# Substitutions in a minibinder against HU-alpha

The starting design is an 83-residue helical minibinder that rests its first and third helices on a largely helical face of DNA-binding protein HU-alpha from Acidobacteriota.

Target: MTKKDLVGKIAVEARLTRAQAASALEAFLEGIQTSLVRGDRVIISGFGTFGVSHRKARRIRNPRSGGAIEVAAKRVPRFAAGVELKSAINGGTDDRPVSSVRRRH

Starting design: SEETRYRIVMIFAEFAGNMSNMVEAEGGDPEVRRLYNQVQETLRQLAAAKDPKERDALLDKAAKLAVLHLERAAKVNREHAAQ

In silico complex, binder last:
């Protein structure tokens, strides 16, 4: 499913023109990007949360030379799916054996 | 369906509202405030409406207003980030 396909689906489902649906989708994506650049979270109820994680600076071994490599700290985008999305992907069906083990995904 | 359309409208409205909070933190924007209020009033009317024709018209209005609100809030936030 492409961005163009999503625009078409939004236009049909929300009874909007394709131009209105395209503008809404662009604004939505831009809003996420702008928020993450600021370090803010984007919470979408019933779906999940977009956020930024911090990767610490660290020193690692160069696998070829054995010497140290400096890895700079940086910010990375992250998405955390909400329970509704996780449940929907599994169709509410648990294929696991009779074990009561719960897994976090 | 009406349910799917309602869900899309609510997603747009909630997201635009969150961006409006960001706009307010940077000094606000009169047009963002106006559009936010129009969306919320339309949604309040929708929540109280029982007649199917009235609900359909309110959903149509809410969808179009939510798109305008989303567009304006994103534009203002973009302009603030560029400063």
């Amino acid at each position: 499913m492409t961005k163009k396909d999503l625009v078409g689906k939004i236009a049909v489902e929300a009874r909007l023109t394709r131009a209105q649906a395209a503008s809404a989708l662009e604004a939505f994506l831009e809003g996420i990007q702008t928020s993450l650049v600021r370090g803010d979270r984007v919470i979408i109820s019933g779906f999940g949360t977009f956020g930024v994680s911090h990767r610490k600076a660290r020193r690692i071994r160069n696998p070829r030379s054995g010497g140290a490599i400096e890895v700079a700290a940086k910010r990375v985008p992250r998405f955390a799916a909400g329970v509704e999305l996780k449940s929907a992907i599994n169709g509410g069906t648990d294929d696991r054996p009779v074990s009561s083990v719960r897994r976090r995904h | 369906s009406e349910e799917t359309r309602y869900r899309i409208v609510m997603i747009f409205a909630e997201f635009a509202g969150n961006m409006s909070n960001m706009v307010e933190a940077e000094g606000g924007d009169p047009e963002v405030r106006r559009l936010y209020n129009q969306v919320q009033e339309t949604l309040r009317q929708l929540a109280a409406a029982k007649d199917p024709k009235e609900r359909d018209a309110l959903l149509d209005k809410a969808a179009k207003l939510a798109v305008l609100h989303l567009e304006r809030a994103a534009k203002v936030n973009r302009e603030h980030a560029a400063q």

Binder helix 1 runs from target Glu13 past Phe28 to Arg38. Helix 3 covers target Ala24 and Ala27, between salt bridges to target Arg15 and Glu30. All structures and binding effects here are computed estimates, not measurements. Each mutant derives from the incumbent, the best design so far, and residues are the binder's unless assigned to the target.

Mutant 1. In p.Arg7Asn + p.Glu26Val + p.Leu70Tyr, the original Arg7 has no stable contact, Glu26 pairs with target Arg38, and Leu70 covers target Ala24 and Ala27. Per the model, the combination probably lowers affinity sharply. No reliable pose emerges; tyrosine may be too bulky for these alanines, and valine cannot keep the salt bridge.

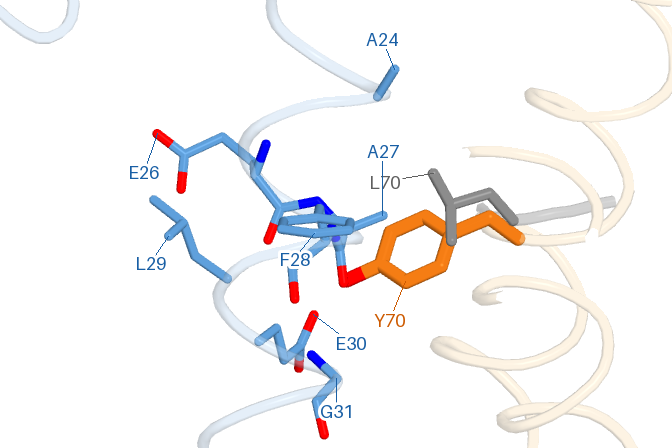
p.Leu70Tyr overlaid on the incumbent's pose near target Ala24 and Ala27, with the old side chain gray, the new orange and the target blue. Dashes in these pictures mark polar contacts in a single prediction; only those that persist from model to model count as bonds in the text.

Mutant 2. p.Ile8Met + p.Phe15Ala + p.Glu71Asp replaces residues touching, respectively, target Glu13 and Ala14; Phe28, Gly31, Ile32 and Val42; and Ser23. Compared with the incumbent, it is predicted to reduce affinity. Ala15 reaches only target Phe28, perhaps leaving that patch poorly covered, while Asp71 keeps the hydrogen bond to target Ser23.

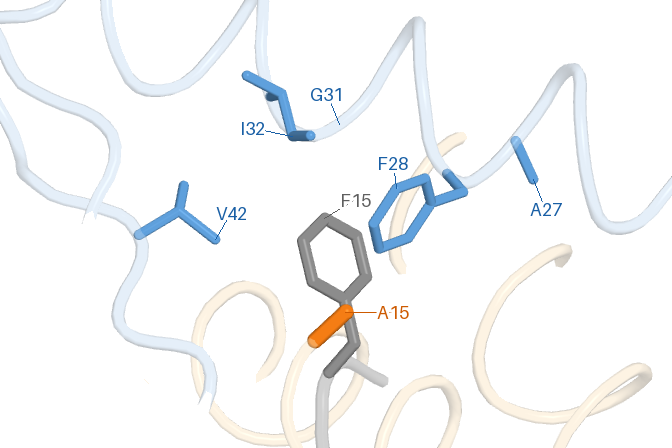
p.Phe15Ala beside target Phe28, Gly31, Ile32 and Val42.

Mutant 3. p.Leu70Ile + p.Ala74Gln + p.Asn77Gln alters helix 3, where Leu70 and Ala74 share target Ala27 and Asn77 grazes target Thr34 and Arg38. In the prediction, this seems to hurt binding. Gln74 hydrogen-bonds to target Glu30, but Ile70 misses target Ala24, suggesting a poorer fit between the helices.

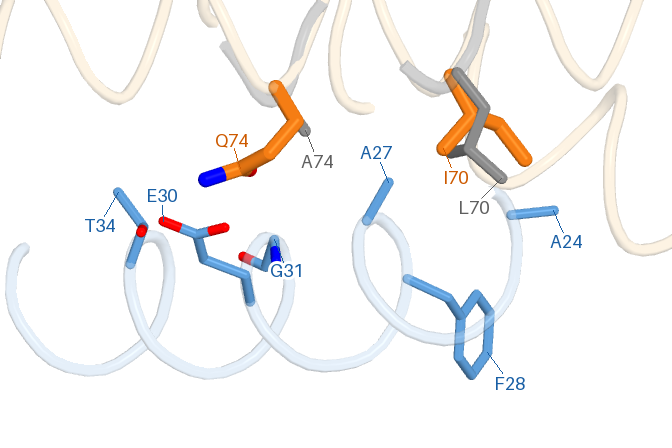
p.Leu70Ile + p.Ala74Gln against target Ala24, Ala27 and Glu30.

Mutant 4. In p.Phe15Gln + p.Glu71Gln + p.Ala81Arg, the outgoing Phe15 covers the patch around target Phe28, Glu71 hydrogen-bonds to target Ser23, and Ala81 lacks a steady partner. The substitutions render the binder more potent, as modelled, and this becomes the incumbent. Gln15 hydrogen-bonds to the backbone of target Phe28, which Phe12 now also contacts. Gln71 keeps its bond, and Arg81 brushes target Thr34. The new backbone bond may seat helix 1 better, though no substitution is tested alone.

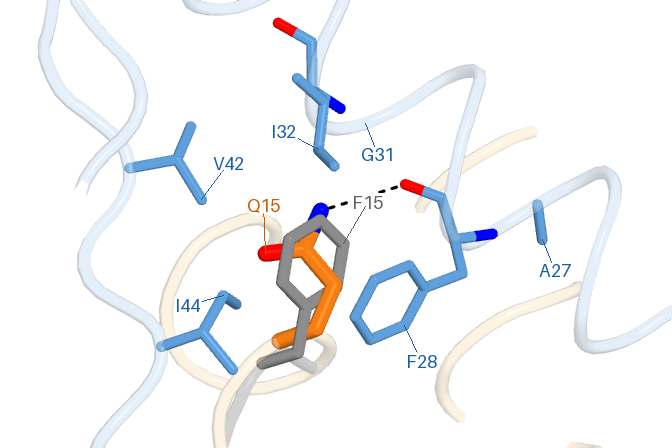
p.Phe15Gln beside target Phe28, Gly31 and Ile44.

Mutant 5. p.Phe12Trp + p.Glu14Asp + p.Leu70Lys changes Phe12, nestled among target Ile10, Ala24 and Phe28; Glu14, hydrogen-bonded to target Ser45; and Leu70, on target Ala24. The variant is expected to bind far worse. Its placement is uncertain, but a larger ring and a new charge plausibly suit this nonpolar surface poorly.

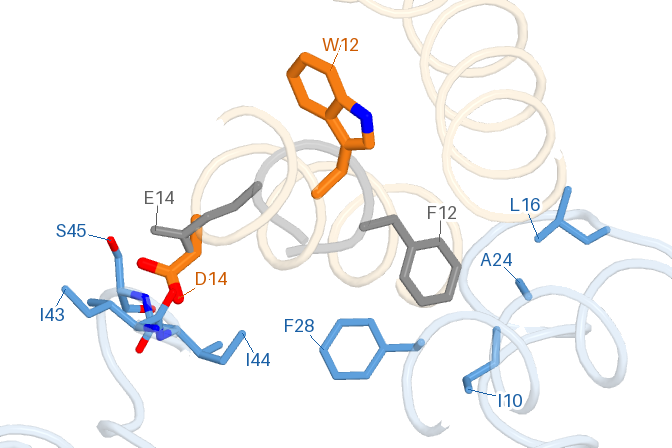
p.Phe12Trp + p.Glu14Asp overlaid on the incumbent's pose near target Ile10, Phe28 and Ser45.

Mutant 6. p.Glu14Asp + p.Asn18Val + p.Asp56Ser replaces the polar partners of target Ser45, the Ile43 backbone and Arg15, respectively. Per the model, affinity probably falls steeply. Asp14 and Ser56 lose contact and Val18 only skims target Ser35, although Asp60 picks up target Arg15. Aspartate may be too short to reach, and valine's side chain cannot hydrogen-bond.

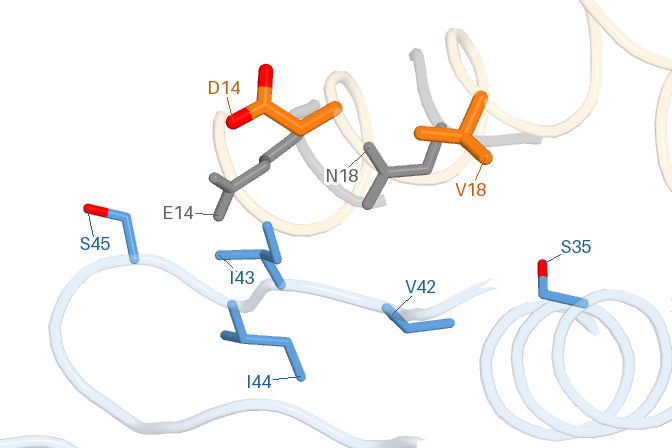
p.Glu14Asp + p.Asn18Val near target Ser35, Ile43 and Ser45.

Mutant 7. In p.Val67Ile + p.Asn77Ser + p.Arg81Glu, the old Val67 sits against target Leu16, Gln20 and Ala24, while Asn77 and Arg81 are peripheral. Relative to the incumbent, the set is predicted to reduce affinity greatly. Ile67 loses target Gln20, and Leu70 shifts from target Ala24 to Ala27, so the added bulk may displace helix 3.

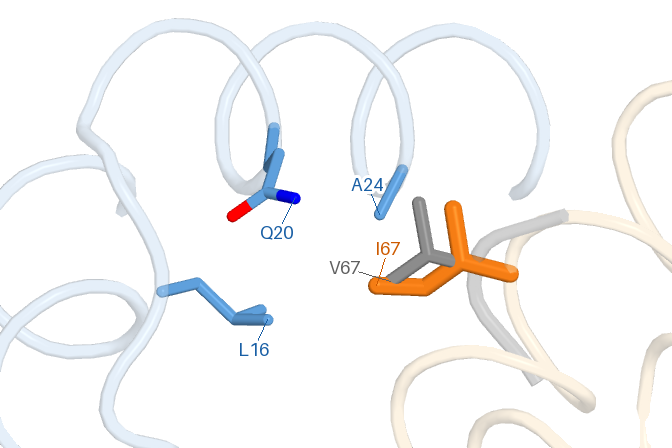
p.Val67Ile against target Leu16, Gln20 and Ala24.

Mutant 8. p.Arg5Ser + p.Met19Ser + p.Asp56Tyr replaces Arg5, lying along target Glu13 to Arg15; Met19, over target Gly31; and Asp56, paired with target Arg15. This seems to hurt modelled binding. Tyr56 and Asp60 engage target Arg15, but both serines scarcely reach their neighbors, suggesting that lost packing outweighs the gains.

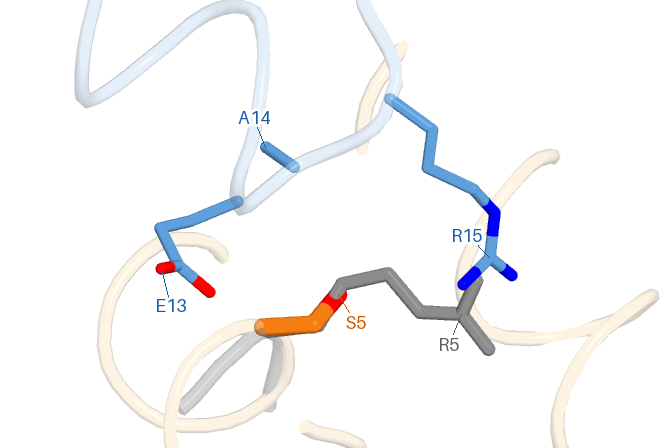
p.Arg5Ser beside target Glu13, Ala14 and Arg15.

Mutant 9. p.Phe12Leu + p.Gln15Leu + p.Met19Phe changes Phe12 and Gln15, both on target Phe28, and Met19, on target Gly31. It renders the binder far less potent in the prediction. Leu15 and Phe19 add nonpolar contacts with target Ile44 and Val42, respectively, but Leu12 merely grazes target Ala24. The new packing apparently cannot replace the Phe12 ring and Gln15's hydrogen bond.

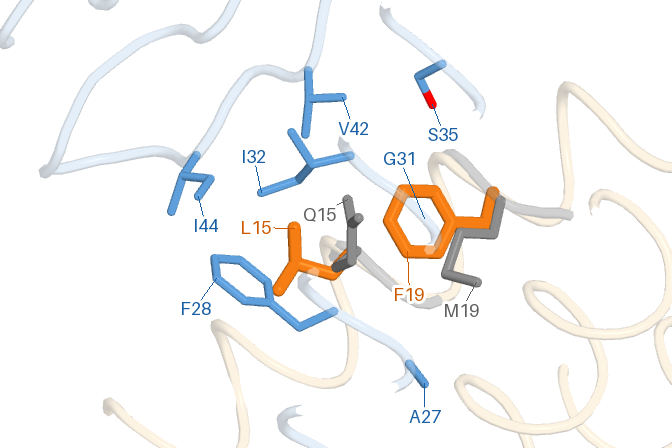
p.Gln15Leu + p.Met19Phe among target Phe28, Gly31, Val42 and Ile44.

Mutant 10. p.Gln15Glu + p.Leu70Met + p.Arg81Trp affects the bond to target Phe28, packing against target Ala24 and a glancing contact with target Thr34. The variant probably binds worse, as computed. Met70 adds target Phe28 and Trp81 meets target Arg38, but Glu15 loses the backbone bond, presumably because a carboxylate lacks the amide's donor.

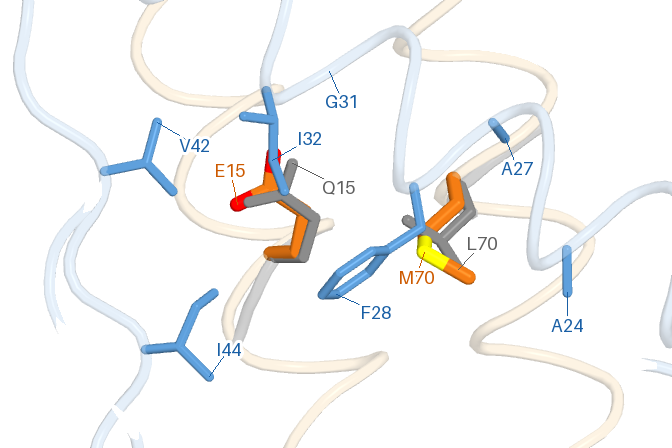
p.Gln15Glu + p.Leu70Met near target Ala24 and Phe28.

Mutant 11. In p.Met19Asp + p.Met22Glu + p.Arg81Ser, the outgoing methionines cover target Gly31, Thr34, Ser35 and Arg38, while Arg81 is marginal. Per the model, the set probably lowers affinity markedly. Asp19 hardly makes contact, and Glu22 keeps target Arg38 but approaches target Asp40. Lost packing and charge repulsion may both contribute.

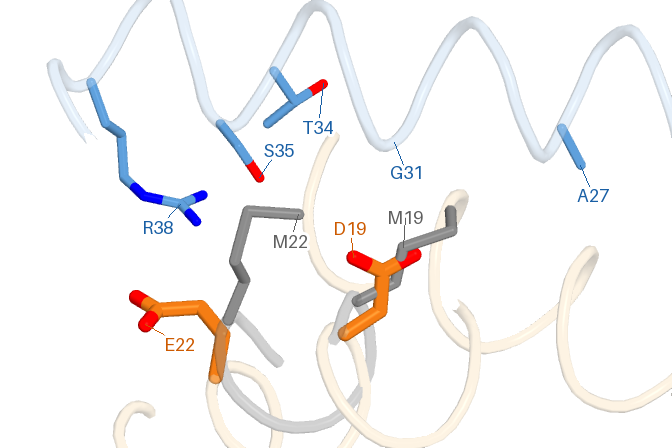
p.Met19Asp + p.Met22Glu near target Gly31, Ser35 and Arg38.

Mutant 12. p.Glu14Asn + p.Leu70Val + p.Gln71Thr replaces the partners of target Ser45, Ala24 and Ser23, respectively. Against the incumbent, it is predicted to reduce affinity. Val70 covers target Ala24 and Ala27, but Asn14 and Thr71 lose the hydrogen bonds to the target serines, probably for lack of reach.

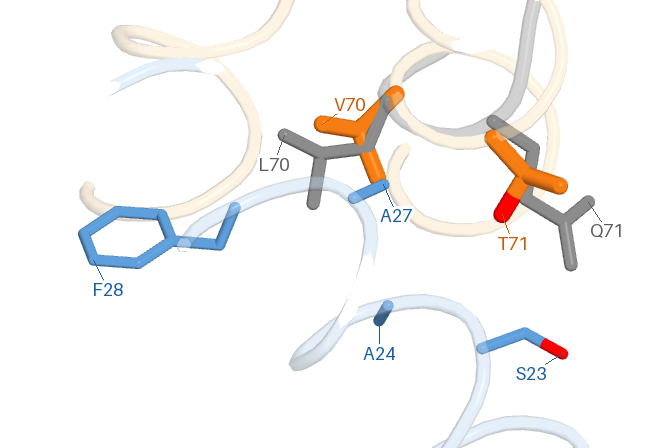
p.Leu70Val + p.Gln71Thr against target Ser23, Ala24 and Ala27.

Mutant 13. p.Arg5Asp + p.Ile8Asn + p.Met19Asn alters Arg5 and Ile8, both against target Glu13, and Met19, over target Gly31. This seems to hurt predicted binding badly. No dependable pose results; Asp5 may repel target Glu13, and the short polar side chains likely sacrifice packing.

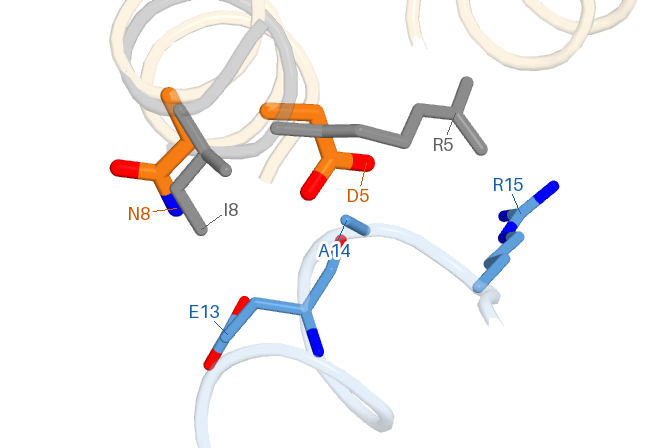
p.Arg5Asp + p.Ile8Asn overlaid on the incumbent's pose near target Glu13, Ala14 and Arg15.

Mutant 14. In p.Glu3Arg + p.Ile11Ala + p.Gln45Lys, only the old Ile11 has a steady contact, with target Phe28. The set renders the binder more potent, as modelled, and becomes the incumbent. Ala11 just brushes target Phe28, Ile8 gains target Ile10, and Arg3 and Lys45 stay unengaged. A smaller residue may let helix 1 settle, but the contacts do not reveal which substitution matters.

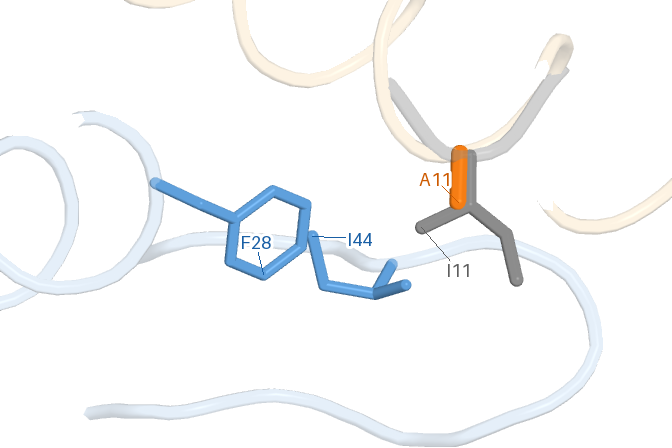
p.Ile11Ala beside target Phe28 and Ile44.

Mutant 15. p.Asn18Ala + p.Lys64Met + p.Arg78Tyr replaces the lightly engaged Asn18 and Lys64, along with Arg78, which forms a salt bridge to target Glu30. The variant is expected to bind much worse. None of the new residues holds a contact, making the lost bridge a plausible cause.

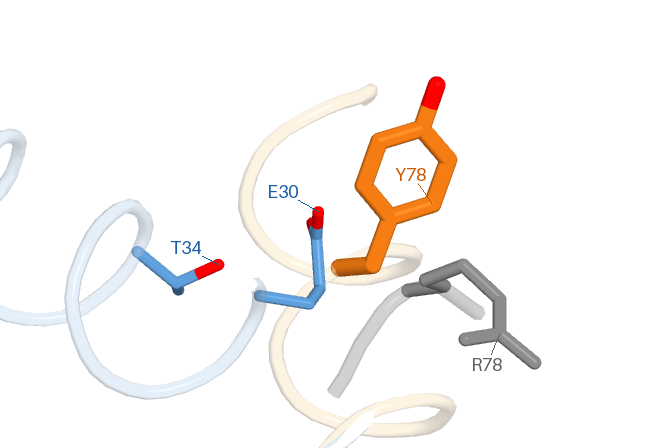
p.Arg78Tyr near target Glu30 and Thr34.

Mutant 16. In p.Thr4Gly + p.Lys64Gln + p.Ala74Phe, the old Thr4 meets target Glu13, Lys64 grazes target Arg15 and Leu16, and Ala74 faces target Ala27. Per the model, affinity probably drops sharply. Gly4 nearly disengages, Gln64 hydrogen-bonds to target Gln20, and Phe74 reaches target Glu30. Arg78 loses its salt bridge there, possibly crowded out by the ring.

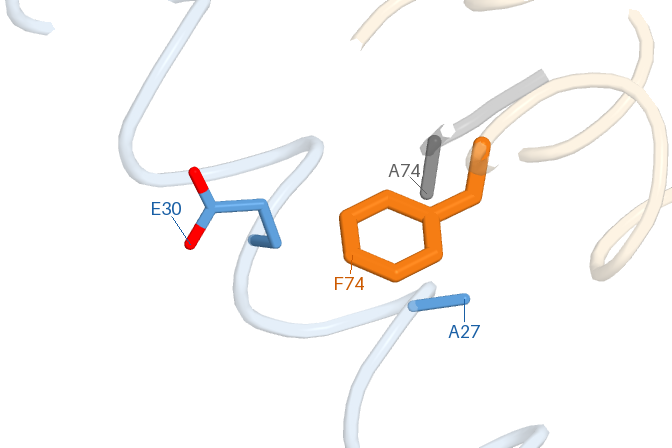
p.Ala74Phe against target Ala27 and Glu30.

The best design is mutant 14, carrying p.Glu3Arg + p.Ile11Ala + p.Phe15Gln + p.Gln45Lys + p.Glu71Gln + p.Ala81Arg. It has a confidently modelled interface and is predicted to bind far better than the start.

Final design: SERTRYRIVMAFAEQAGNMSNMVEAEGGDPEVRRLYNQVQETLRKLAAAKDPKERDALLDKAAKLAVLHLQRAAKVNREHRAQ

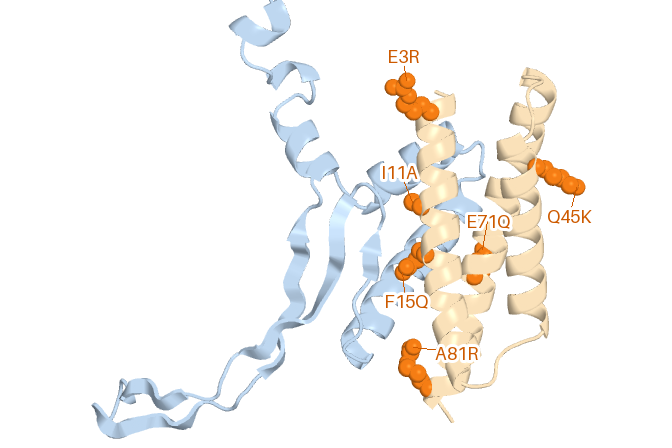
The final complex, with the target pale blue, the binder pale orange and side chains that differ from the start as orange spheres.

Because substitutions come in groups, preferences at single positions remain inferences. The predictions favor a nonpolar core of Ile8, Phe12, Val67 and Leu70 over target Ile10, Leu16, Ala24 and Phe28, extended by Met19 and Met22, with small residues at 11 and 74. They also favor polar side chains long enough to hydrogen-bond: Glu14 to target Ser45, the Gln15 amide to the target Phe28 backbone, and Gln71 to target Ser23. At the edges, Arg5 supplies packing, Asp56 and Asp60 pair with target Arg15, and Arg78 pairs with target Glu30. The predictions disfavor shortening these side chains, adding bulk at 12, 67 or 74, and placing charges at 19, 22 or 70.